# Shaping a nanobody against a Gemmata MarR-type protein

Our target was the HTH marR-type domain-containing protein from Gemmata.

Target sequence: MPDPFSTLTERRLAVLKVLAKRGPLTIQQIAAETGSSRHAVERVLNYEWFERLNSGRASLFGLTEDGKQKVSECEST

Starting nanobody, numbered sequentially along the chain: QVQLQESGGGLVQAGGSLRLSCAASGNIFSILYMGWYRQAPGKERELVAGIFDNGRTNYADSVKGRFTISRDNAKNTVYLQMNSLKPEDTAVYYCAVQALLDPSDDEPYIYWGQGTQVTVSS

Here is the predicted structure of the unmutated complex.
């Protein structure tokens, strides 16, 4: 399927917003929400805004404090 | 099949407190995350607080310092203690659980409660 994002930065922001709204998600759930491949989501999740939050079998990802700060900046204009 | 039973909502004056409870039942192998979301009329559902299987918590900035999430693993129950309530906390509060039902599953499903109304009057 065509990639809906023209840059890594745009996809990174889309993933940020999804996690801010939906809370913790797996890679597959993030991929579905953003229309991205699992590989593209994996690249995004290596960034400092994101972290694995649980220790169970399935990895749930969410926002670091840096990620939460960025959400506030985006929402303030 | 997972069933969520929420309780503890109601009407309270600003500055007051409420404690929400949500018990998960059914054939559950592992609960990865239990959380509370809320939806005010005309707004999207938003995360309020959650707690992971390792005890880690997360909170929306708007509730930090006022709300406390906790979990009783023996009862598969999550609690939300809501203190210093404000009119802007008025919403339907939903319990959500991310769980694996079977040891062979590698992807959790999200299960939702029916919601409980919290109304904070000024």

Every structure and binding outcome here was computed, and none was measured in an experiment.

## CDR3 and CDR2 along the target's loops

We began in CDR3 with Q98H, and predicted binding was weaker. The binder's Gln98 had made a hydrogen bond to the backbone of target Pro24. A rigid histidine ring may not reproduce that bond, though the variant could not be placed reliably enough to tell.

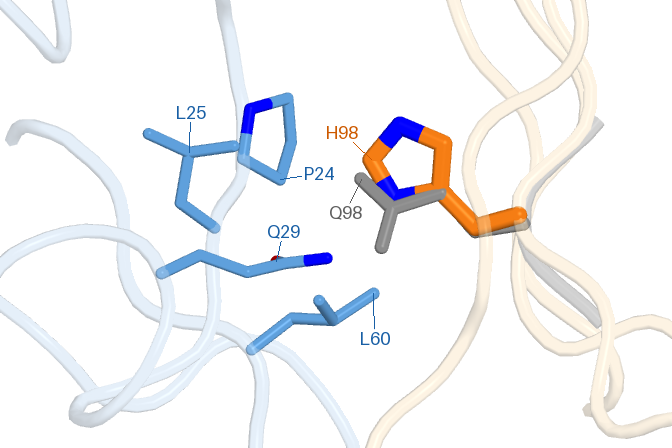
Q98H beside target Pro24, Gln29 and Leu60, with the old side chain in gray, the new one in orange and target residues in blue. The close-ups each come from a single predicted structure, whose polar contacts are dashed; a bond that most other predictions lack is treated as absent in the text.

In CDR2, D53S ranked lower than the starting design. The binder's Asp53 had only grazed target Asn54 and Ser55, and the serine version had no trustworthy pose, so the contacts left this loss unexplained.

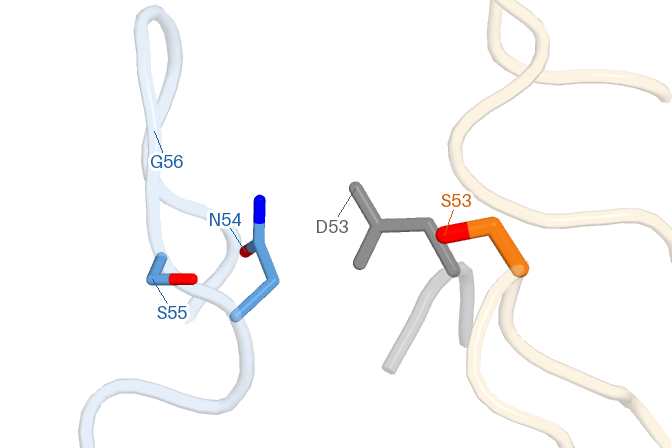
D53S beside target Asn54, Ser55 and Gly56.

Back in CDR3, Q98K was predicted to destabilize the complex greatly, and its binding geometry was uncertain. Taken with histidine, lysine suggested that the site by the backbone of target Pro24 suited a neutral amide of glutamine's length.

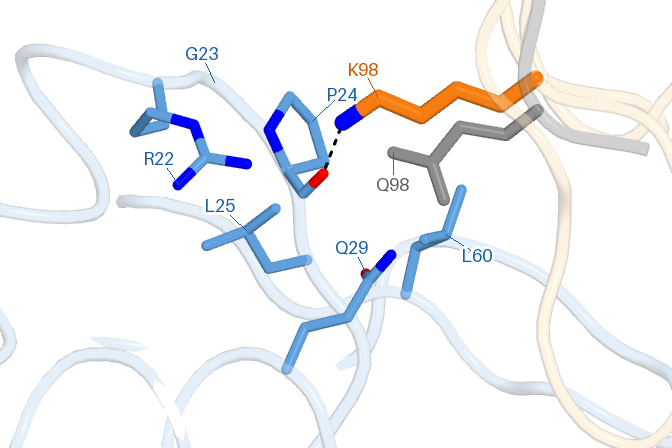
Q98K near target Arg22, Pro24, Gln29 and Leu60.

With N54L in CDR2, predicted affinity was lower. The binder's Asn54 had lightly brushed target Leu53, Asn54 and Ser55. Leucine may have been a poor partner for that largely polar loop, but no dependable pose emerged. The starting sequence remained the best design so far.

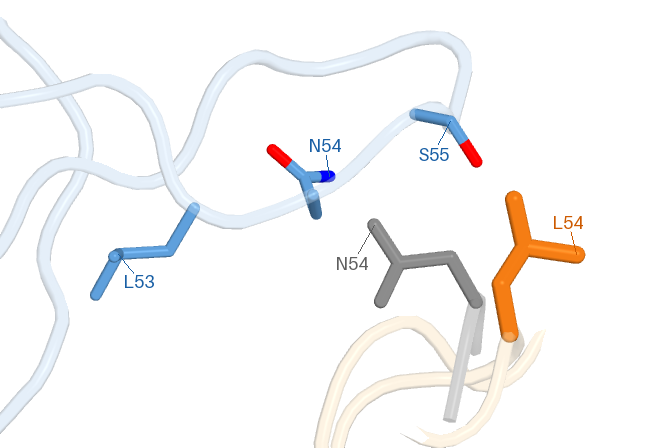
N54L laid onto the earlier design's pose, beside target Leu53, Asn54 and Ser55.

## CDR1 at target Pro24

Next came Y33F in CDR1, and the modelled interface improved greatly. The binder's Tyr33 had rested against target Pro24 and Leu60, while Phe33 kept just the proline contact. Elsewhere, binder Leu32 now met target Ala58, binder Asp53 hydrogen-bonded to the backbone of target Ser55, and the two chains' Asn54 residues packed together. Removing a hydroxyl from a nonpolar patch plausibly let the neighboring loops settle. This change was carried forward.

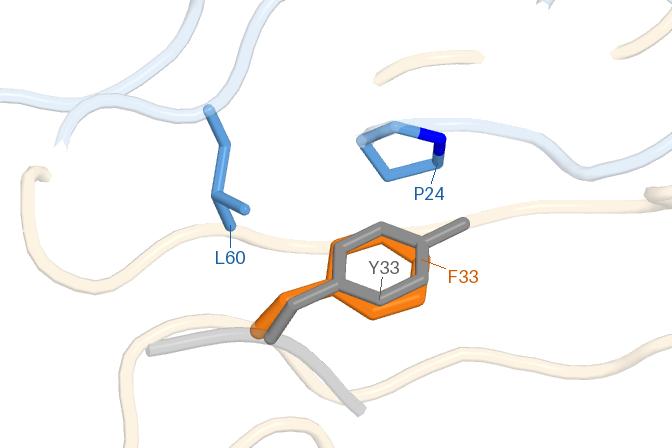
Y33F beside target Pro24 and Leu60.

At the same position, F33Q ranked far lower than the new best design so far. Gln33 still touched target Pro24, but binder Gln98 traded its bond to that proline's backbone for one to target Gln29, and binder Asn58 gained a bond to target Lys68. Those gains apparently could not compensate for a polar amide replacing the nonpolar ring.

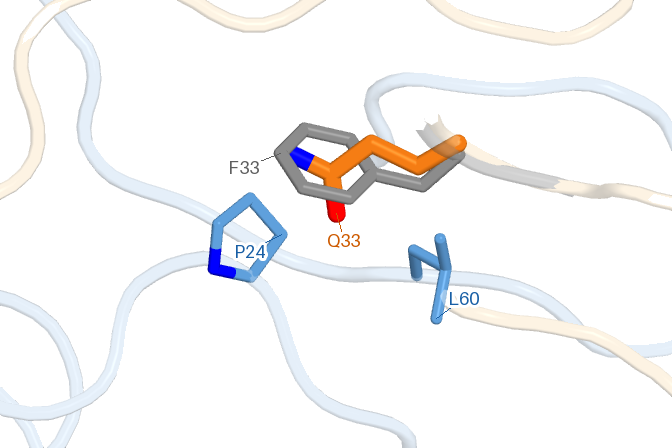
F33Q beside target Pro24 and Leu60.

## CDR2 along target Glu51 to Ser55

The CDR2 change R56K weakened predicted binding. Like arginine, Lys56 formed a salt bridge with target Glu51 and lay against target Leu53, and binder Asn58 added a hydrogen bond to target Lys68. The contacts offered no clear cause, although arginine's broad, flat charged group may have fitted better.

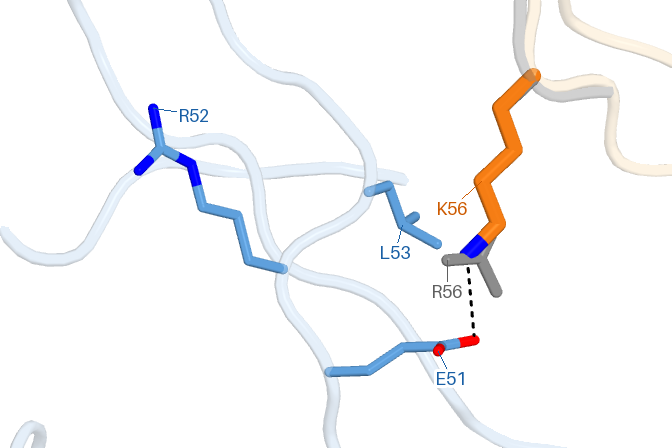
R56K beside target Glu51, Arg52 and Leu53.

With N54D, predicted affinity was much lower. By now the binder's Asn54 hydrogen-bonded to the backbone of target Leu53 and packed against target Asn54. The aspartate variant gave no reliable pose, but its side chain is charged and cannot donate a hydrogen bond, either of which could have mattered.

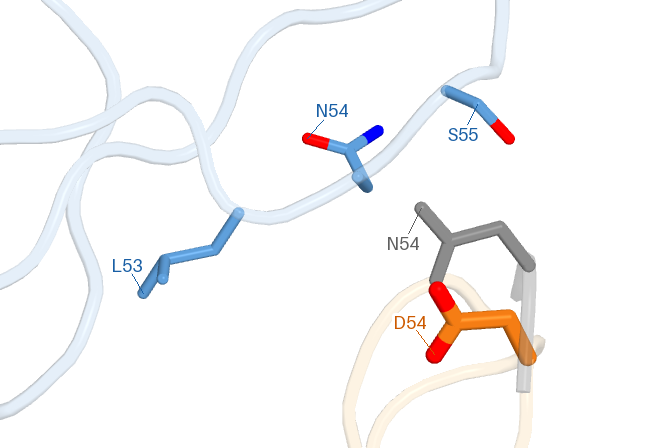
N54D beside target Leu53, Asn54 and Ser55.

## CDR3 at target Arg57 and Thr26

Turning to CDR3, L100I was predicted to stabilize the complex. Both leucine and isoleucine leaned on target Arg57, but now binder Phe29 joined in against that arginine, and binder Gln98 gained a hydrogen bond to target Gln29. Branching closer to the backbone may have positioned these neighbors more favorably. Ile100 joined Phe33 in the best design so far.

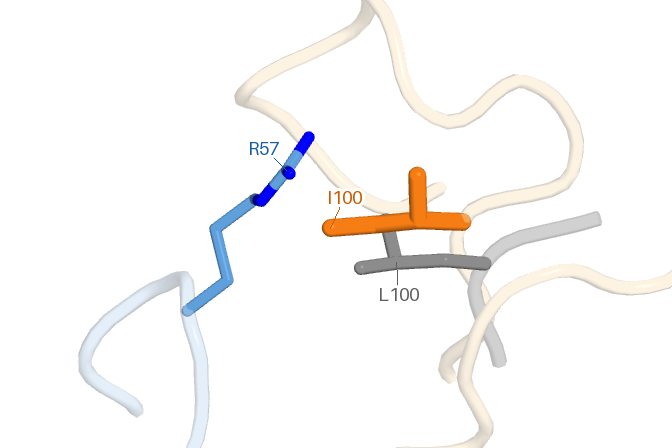
L100I beside target Arg57.

Further along the loop, E107Y made the modelled interface deteriorate. The binder's Glu107 had hydrogen-bonded to target Thr26 and packed against Thr26 and Gln28. Tyr107 lay against the target's helical Gln28 and Gln29 without that bond. Hydrogen bonds from binder Asn54, Gln98 and Asp105 to target Ser55, Gln29 and Arg57, respectively, also disappeared, suggesting that the bulky ring disturbed the wider fit.

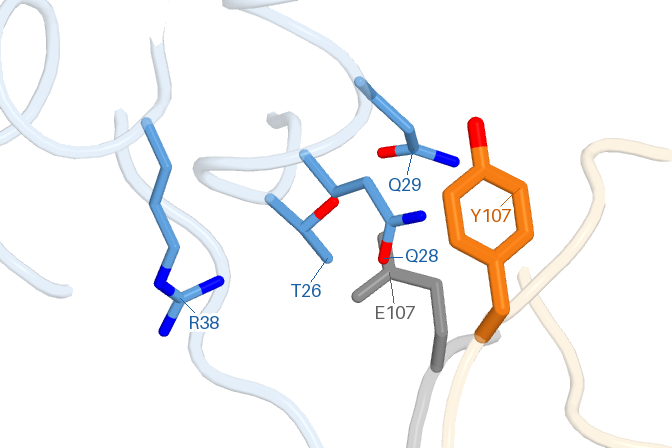
E107Y near target Thr26, Gln28, Gln29 and Arg38.

## CDR2 and CDR3 around target Leu53 to Arg57

The design with D53E ranked far lower. In CDR2, Asp53 had bonded to the backbone of target Ser55 and Gly56, whereas Glu53 hardly reached either. Binder Asn54 lost its hold on target Leu53 and Asn54, and binder Leu32 left target Gly56. Since the charge was unchanged, the extra methylene was the likely problem.

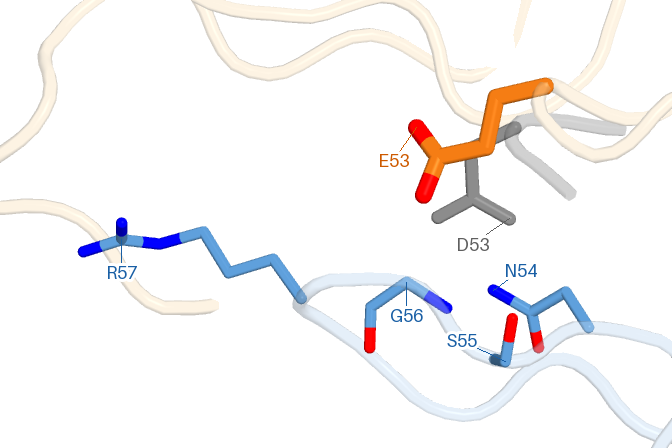
D53E beside target Asn54, Ser55, Gly56 and Arg57.

N54L then returned, this time alongside Phe33 and Ile100, and predicted binding was far weaker. The binder's Asn54 had bonded to target Ser55 and the backbone of target Leu53, while Leu54 merely skimmed Ser55. Binder Asp53 lost its bonds to the target backbone, and binder Leu32 lost target Gly56, although binder Glu107 gained a salt bridge with target Arg38. The penalty was perhaps larger this time because there was now a polar network to break.

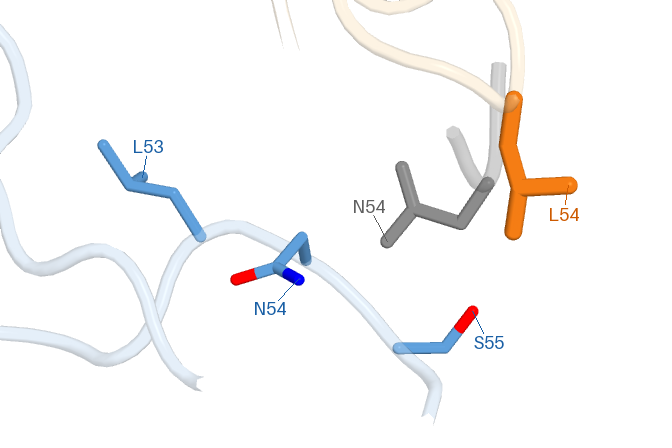
N54L beside target Leu53, Asn54 and Ser55.

In CDR3, P103V left predicted affinity about the same. Proline and valine both bonded to target Arg57 through their backbone, which may explain the tolerance. Binder Tyr37 gained packing against target Arg22 without a clear benefit, and Pro103 stayed.

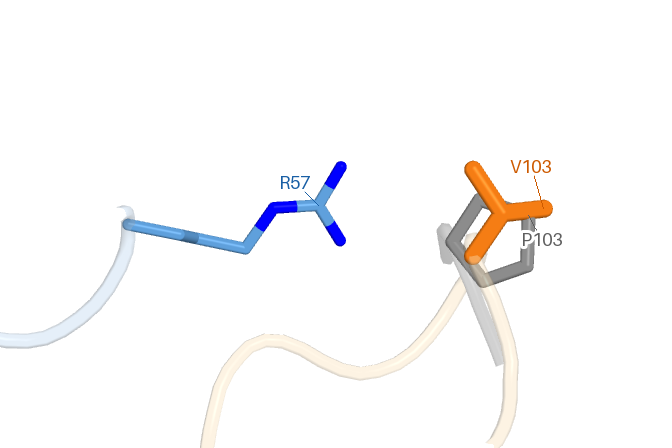
P103V beside target Arg57.

## CDR1 and CDR2 across the target's loops

With F33H in CDR1, the modelled interface deteriorated sharply. His33 contacted target Pro24 just as Phe33 had, so contacts alone did not account for it. But consider the series: tyrosine, glutamine and histidine all carry polar groups, and all ranked far below phenylalanine. This spot seemed to favor a wholly nonpolar ring.

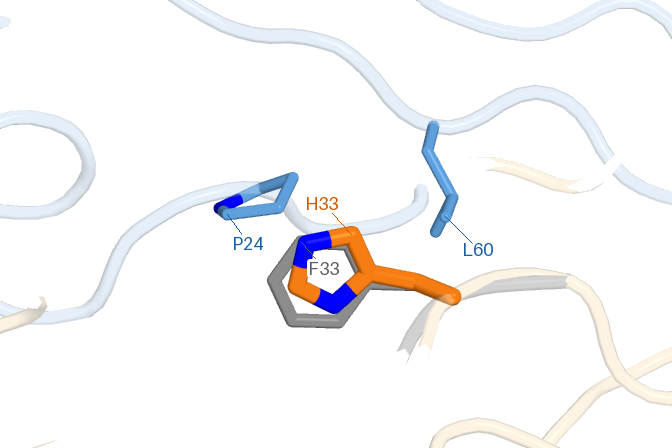
F33H beside target Pro24 and Leu60.

Next door, L32Y was predicted to destabilize the complex severely. Tyr32 kept leucine's contacts with target Gly56 and Ala58 and added target Arg57, but binder Phe29 and Ile100 both lost that arginine. The larger ring probably won its new contact by displacing more useful ones.

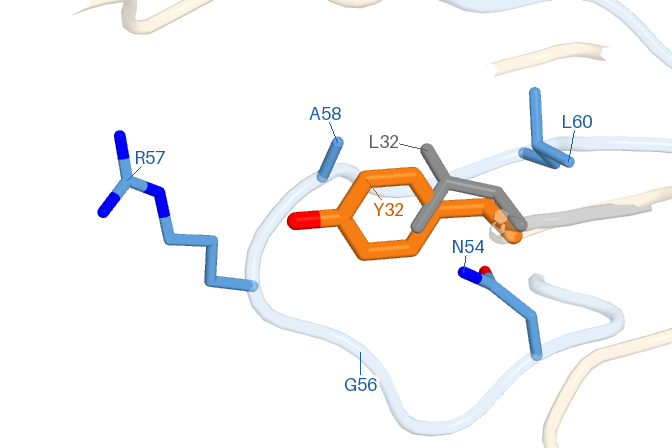
L32Y near target Gly56, Arg57 and Ala58.

In CDR2, N54H ranked far lower. His54 retained the backbone bond to target Leu53 and the packing against target Asn54, but not the bond to target Ser55. Binder Asp53 also lost its bond to that serine's backbone, and binder Leu32 parted from target Gly56 and Ala58. Framework residues Tyr37 and Leu47 gained contacts along target Lys21 to Gly23, hinting that the ring shifted the nanobody's seating.

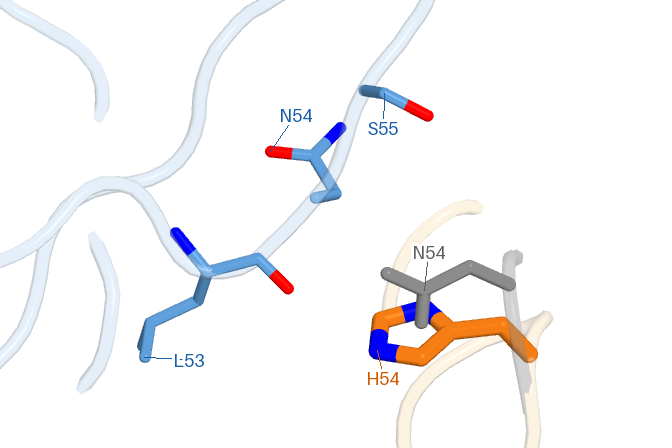
N54H beside target Leu53, Asn54 and Ser55.

With S30E in CDR1, predicted binding was stronger. The binder's Ser30 had made no consistent contact, whereas Glu30 hydrogen-bonded to the backbone of target Arg57. Binder Asp53 also gained a bond to target Asn54. The longer side chain presumably bridged a gap that serine could not, and the change was kept.

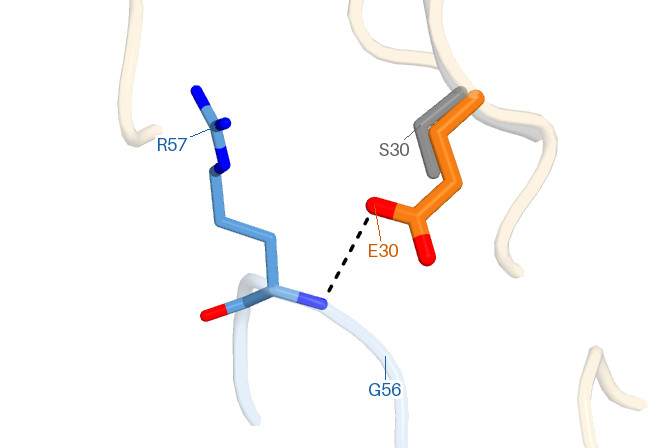
S30E beside target Gly56 and Arg57.

## The interface as a whole

The best design overall was Y33F/L100I/S30E, which ranked far higher than the start and had a confidently predicted interface.

Final sequence: QVQLQESGGGLVQAGGSLRLSCAASGNIFEILFMGWYRQAPGKERELVAGIFDNGRTNYADSVKGRFTISRDNAKNTVYLQMNSLKPEDTAVYYCAVQAILDPSDDEPYIYWGQGTQVTVSS

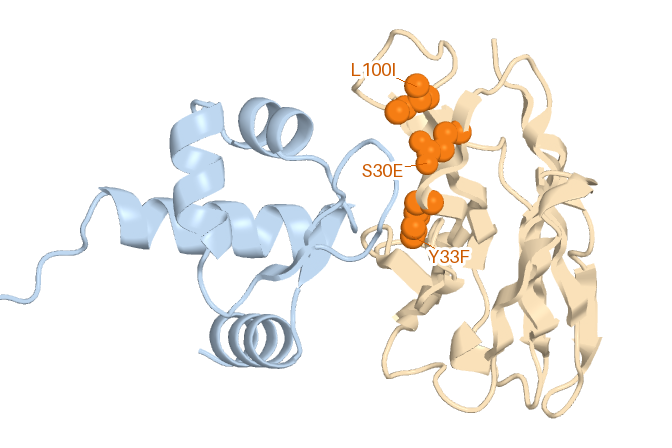
The whole final complex, with the target in pale blue, the binder in pale orange and side chains that differ from the start as orange spheres.

So what did this target want from a binder? Around target Pro24, the predictions favored a nonpolar ring at binder position 33 and glutamine at 98 to bond with the backbone. Binder Phe52 also packed there, and binder Tyr37 bonded to the backbone of target Arg22, though neither was varied.

Along target Glu51 to Gly56, they favored closely fitted polar side chains in CDR2: a short carboxylate at 53, a small neutral amide at 54 and arginine at 56. Around the target's Gly56 to Ala58, the preferred binder residues were glutamate at 30, leucine at 32 and isoleucine at 100, while the backbone contact at 103 accepted proline or valine. Facing target Thr26, glutamate was favored at 107.

The predictions argued against polar groups at binder position 33, tyrosine at 32 or 107, histidine or lysine at 98, and even conservative swaps at 53, 54 and 56. Above all, they favored modest changes that added contacts while leaving the hydrogen bonds to the target's loops intact.